How does a binder cover exposed hydrophobic side chains while satisfying the charges around them? That is the problem on Rpo4, a DNA-directed RNA polymerase subunit from Candidatus Pacearchaeota, where the site mixes phenylalanines and isoleucines with aspartates and lysines.

The target sequence is MIKDKKPITLAEARGLLKDAEGEKAKATADLIKKFTKINASDAIALKQQLMALDIAKLKEEDIVKIVDFMPEDADDVRKIFSGYDISLEQDEITKILEVIKKKK

The starting minibinder, 89 residues long, is MSKVERFAEKHADRIKKLSPESRETILGLAELSMRIAEYDDRAGLAFFNIQAKKLAKADPELRALLREARKLLFGEDEKDYSGVDGLDQ

Every structure and outcome here is computed rather than measured, so effects on binding are at best plausible predictions.

What happens with F47M+K54E+E78Y? In the binder's third helix, F47 rests on target F35 and F69, while K54 touches target E72 and the M70 backbone; loop residue E78 has no steady partner. The design ranks worse. M47 keeps only target F69, and E54 sits near target E72 and D76, suggesting both lost packing and charge repulsion.

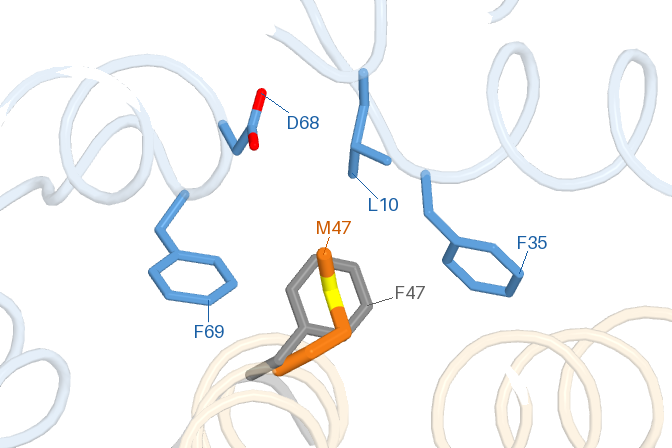
F47M near target F35 and F69, with the old side chain gray, the new one orange and target residues blue. These views use one predicted model apiece and draw its polar contacts as dashes; the text goes by what most predictions agree on, which may be fewer bonds.

What about K54H+E78R, at the same E72-facing lysine and free glutamate? The ranking hardly moves. H54 still touches target E72 and hydrogen-bonds to D76, perhaps offsetting its lost backbone bond.

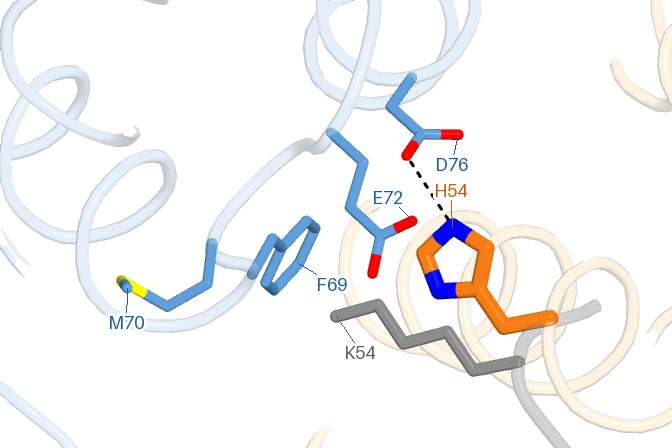
K54H beside target E72 and D76.

How does Y39M+F47Q fare, given that Y39 in helix 2 grazes target I2 and F47 meets both target phenylalanines? It ranks far worse, with no reliable predicted pose. A polar amide probably suits that aromatic patch poorly, though Y39M may contribute.

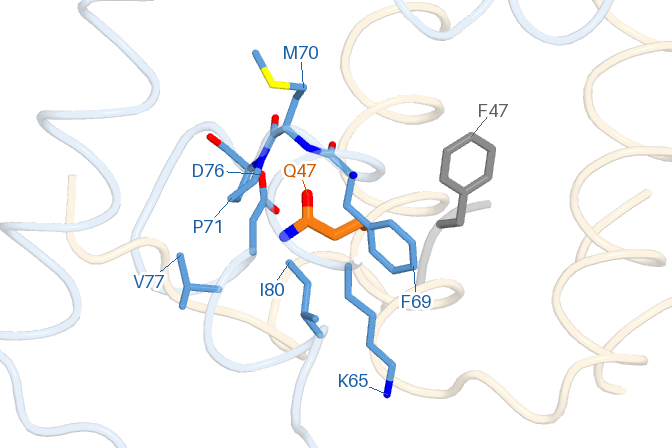
F47Q laid onto the earlier pose, near target F69 and I80.

And F47L+I50Y+Y81F? Alongside F47, I50 nestles against target F69, D76 and I80, while loop residue Y81 leans on target K79. This design ranks far worse and cannot be placed confidently. All three replacements are largely hydrophobic, so shape may matter too.

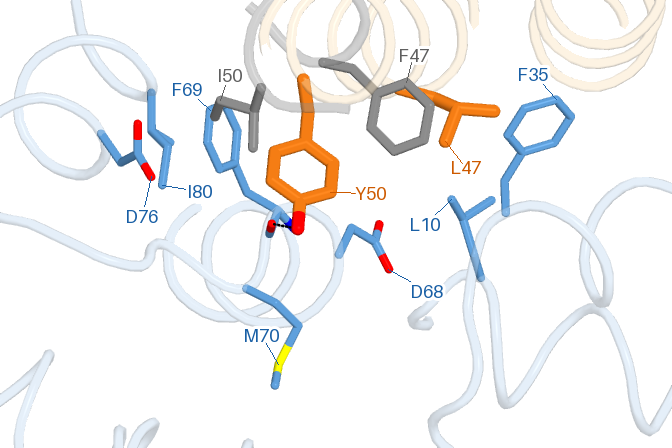
I50Y and F47L among target F35, F69 and I80.

What follows from R42N+E78W, when R42 in helix 3 touches target Y84 and bonds to the G83 backbone, and E78 is unpaired? The design ranks about the same. N42 keeps only the Y84 contact, suggesting the backbone bond is dispensable here.

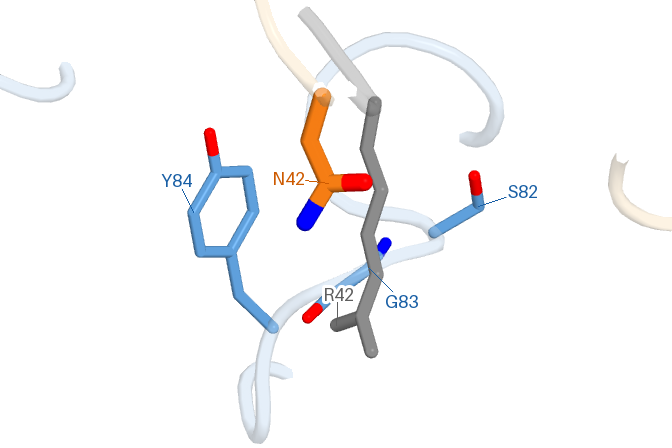
R42N near target G83 and Y84.

What if R42Y alone replaces that arginine? Again the ranking is level. Y42 lies against target G83 and Y84, so a positive charge seems unnecessary.

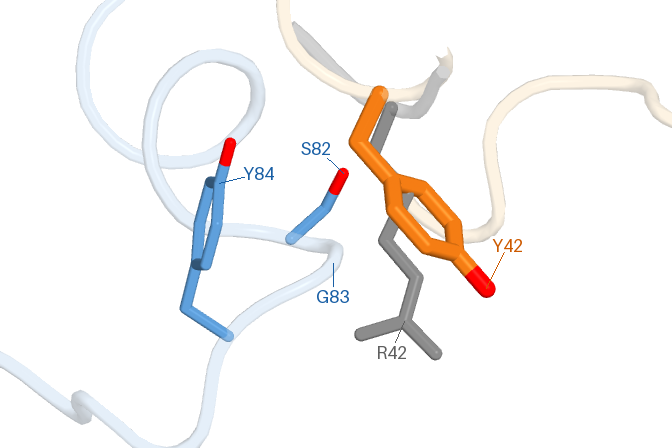
R42Y near target G83 and Y84.

Where does R42V+Q51H+Y81L land, also replacing Q51, bonded to the target F69 backbone, and Y81, on target K79? It roughly ties with the start, still the running best. V42 covers target G83 and Y84, H51 meets target F35, and L81 loses contact. These positions appear tolerant, unless their effects cancel.

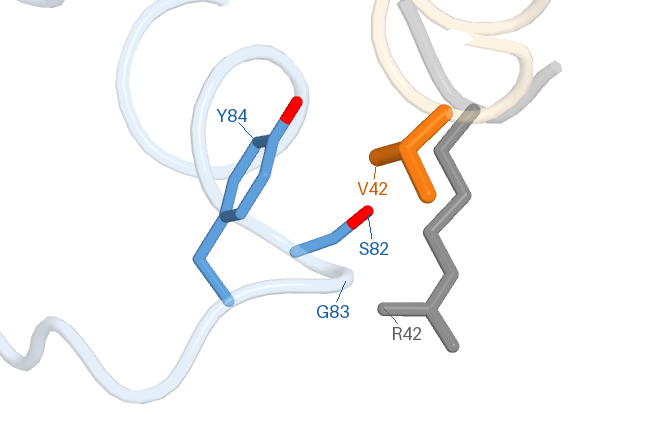
R42V beside target S82, G83 and Y84.

What does L55Q do at a helix 3 position with no steady target contact? It ranks better and becomes the running best. Q55 reaches target F35, while binder T25 leaves that ring and Q51 loses its bond to the target F69 backbone. Glutamine's reach and polarity plausibly suit the edge of the hydrophobic patch.

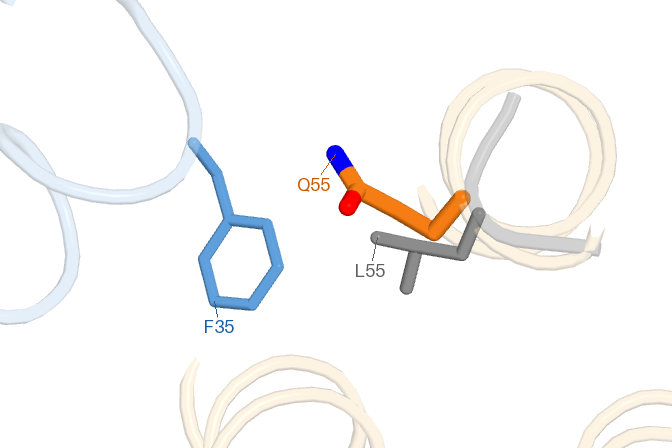
L55Q beside target F35.

With Q55 carried forward, what comes of L29P+I50V+Q51Y? L29 in helix 2 touches target F35, Q51 now bonds to that residue's backbone, and I50 meets target F69, D76 and I80. The design ranks far worse, its pose unresolved. Proline may disrupt the helix and valine may leave a gap, but the replacements cannot be separated.

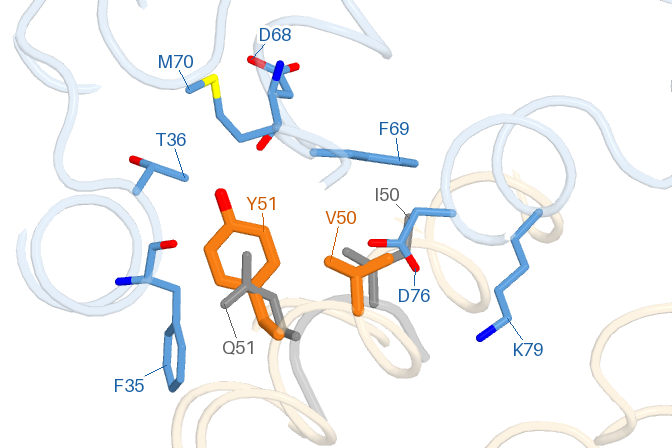
I50V and Q51Y laid onto the earlier pose, near target F35 and F69.

How about F47K alone, replacing the ring that lies on target F69? It ranks far worse, and no convincing complex emerges. The likely cost is trading aromatic packing for a charge in hydrophobic surroundings.

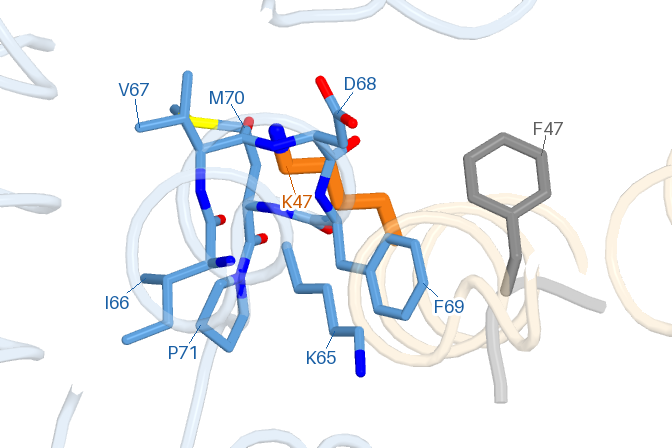
F47K laid onto the earlier pose, near target D68 and F69.

Where does L29K+Q55Y fall, replacing two residues that both rest on target F35? The design ranks worse. K29 still touches that ring, but Y55 has no steady partner. Binder L32 leaves target I32 and F35, and binder A46 leaves target F69. This lost packing probably outweighs a new salt bridge from binder E38 to target K24.

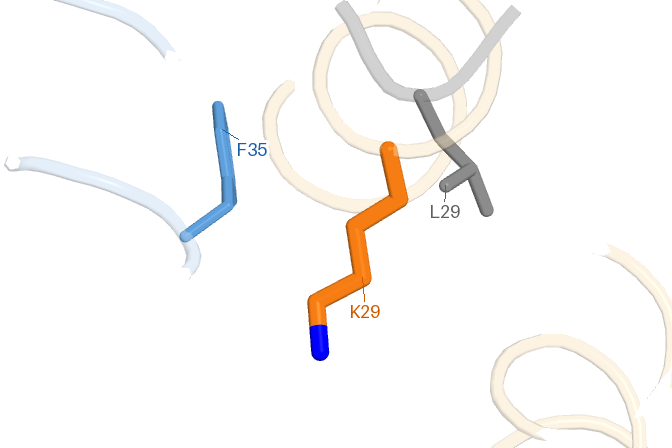
L29K beside target F35.

What happens when E24D shortens the helix 2 glutamate that forms a salt bridge with target K34? The ranking is essentially unchanged. D24 only brushes the lysine, so that bridge probably contributes little.

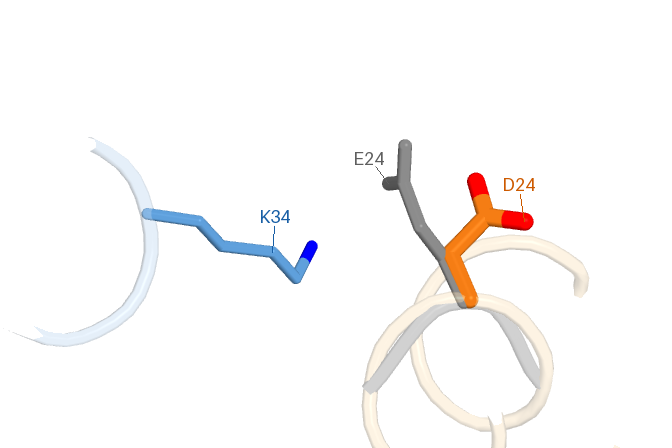
E24D beside target K34.

And A56V, where the helix 3 alanine has no lasting target contact? This also ranks about the same. V56 finds no partner either, which may explain it, although binder Q51 regains its bond to the target F69 backbone.

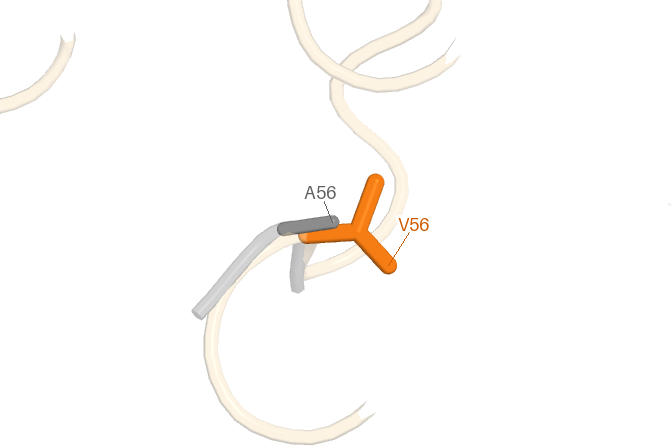
A56V, with no target residue close enough to draw.

What should we expect of R35I+K57R+A64E? R35 in helix 2 hydrogen-bonds to target T28 and the K24 backbone; K57 in helix 3 and A64 in helix 4 lack steady partners. The design ranks better, and all three replacements join the running best. I35 skims target T28 and L31, R57 forms a salt bridge with target E72, and E64 stays free. The new bridge may outweigh the lost bonds, though nothing isolates it.

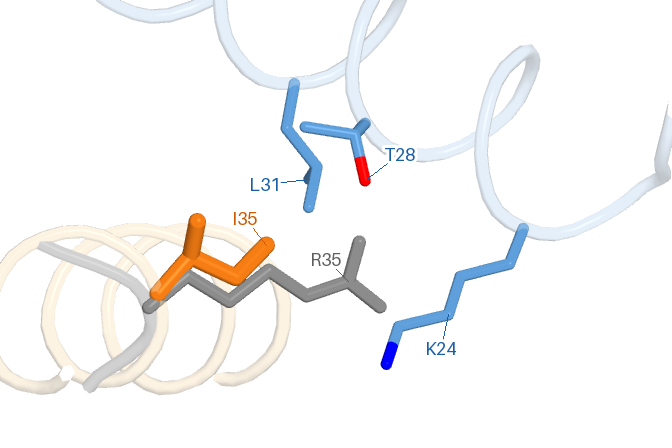
R35I near target K24, T28 and L31.

How does D40L+I50L compare? Loop residue D40 pairs with target K65 and bonds to Y84, while I50 touches target F69, D76, K79 and I80. It ranks far worse, without a dependable pose. Leucine cannot make aspartate's polar bonds and branches differently from isoleucine; either could be responsible.

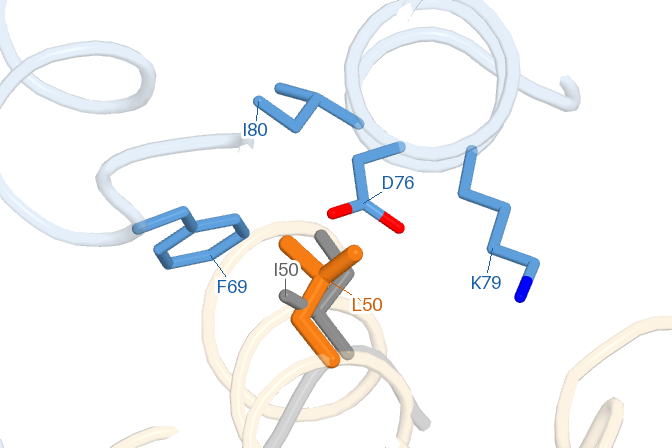
I50L laid onto the earlier pose, among target F69, D76, K79 and I80.

What about A8G+R42N, changing a helix 1 alanine without target contacts and the arginine at target G83 and Y84? This ranks better and becomes the running best. N42 touches target Y84, binder D40 now presses on that ring too, and G8 has no partner. Since R42N+E78W ranked level earlier, the contacts do not clearly explain the gain.

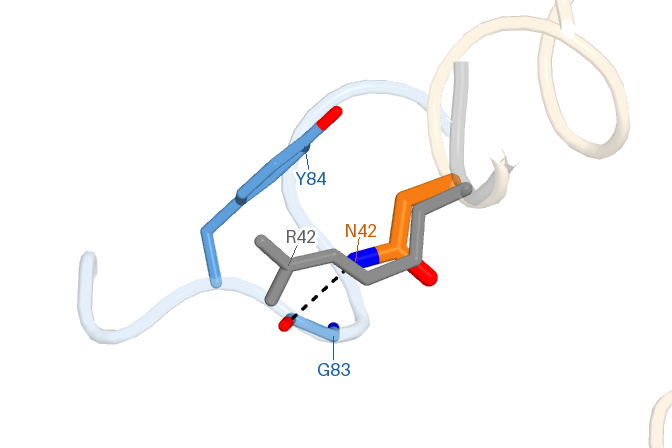
R42N beside target G83 and Y84.

What does L32F+A46N do, where L32 in helix 2 lies on target L31, I32 and F35, and A46 in helix 3 touches target F69? The design ranks better, and both replacements carry forward. F32 keeps the leucine's partners, while N46 hydrogen-bonds to the backbone of target K79, I80 and S82. Binder F47 also regains target F35, N49 meets target K79, and K53 pairs with target D75. The amide plausibly satisfies exposed backbone groups and the ring may cover more hydrophobic surface, but neither is tested alone.

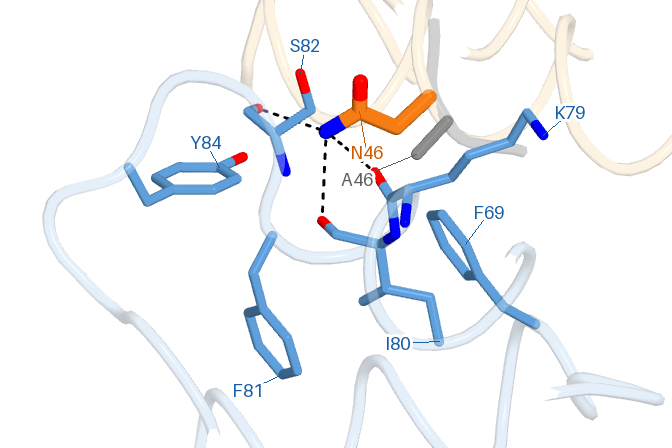
A46N near target K79, I80 and S82.

How does N46M+K54H fare, replacing that asparagine and the lysine now salt-bridged to target E72? It ranks worse. M46 only touches target K79, H54 touches target E72 and bonds to D76, and binder I50 loses target I80. Because K54H+E78R ranked level earlier, the missing backbone bonds are the likelier cause, though the lost salt bridge may matter.

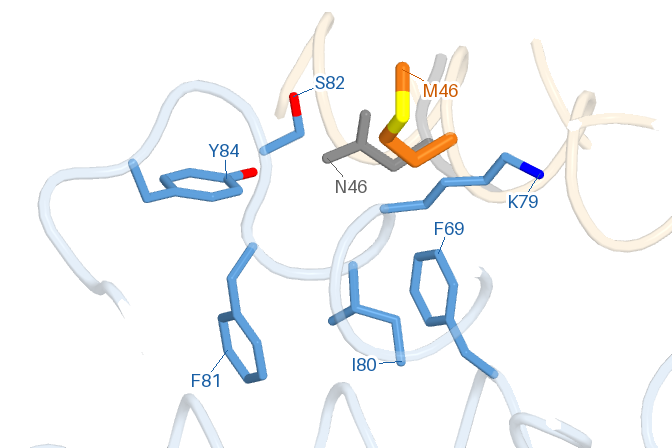
N46M near target K79, I80 and S82.

The best design overall carries A8G+L32F+R35I+R42N+A46N+L55Q+K57R+A64E. It ranks far better than the start, and its interface is predicted with confidence.

Its sequence is MSKVERFGEKHADRIKKLSPESRETILGLAEFSMIIAEYDDNAGLNFFNIQAKKQARADPELRELLREARKLLFGEDEKDYSGVDGLDQ

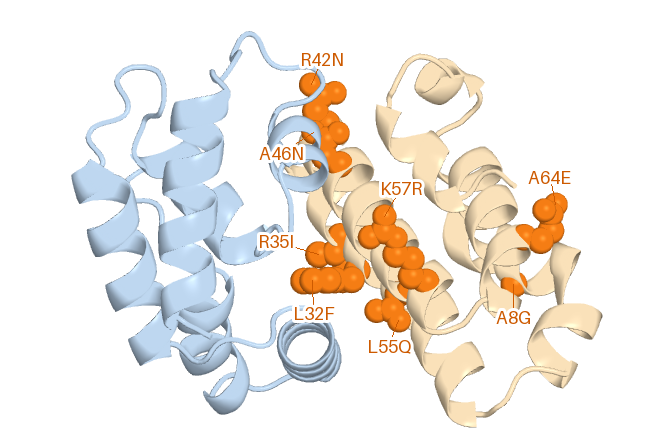
The final complex, with the target pale blue, the binder pale orange and side chains that differ from the start as orange spheres.

So what does this target want from a binder? The predictions favor a hydrophobic center, with F47 and I50 against target F35, F69 and I80, supported by L29 and F32 on the target helix bearing F35. Around it they favor polar partners: D40 at target Y84, N46 at the backbone of target K79, I80 and S82, and K53 and K54 facing the target's acidic stretch from E72 to D76. Glutamine is preferred to leucine at binder position 55, while position 42 accepts varied side chains. The predictions argue against an acid at 54 and, above all, against replacing F47 or I50, since every design that does so ranks worse, even with another hydrophobic residue in its place.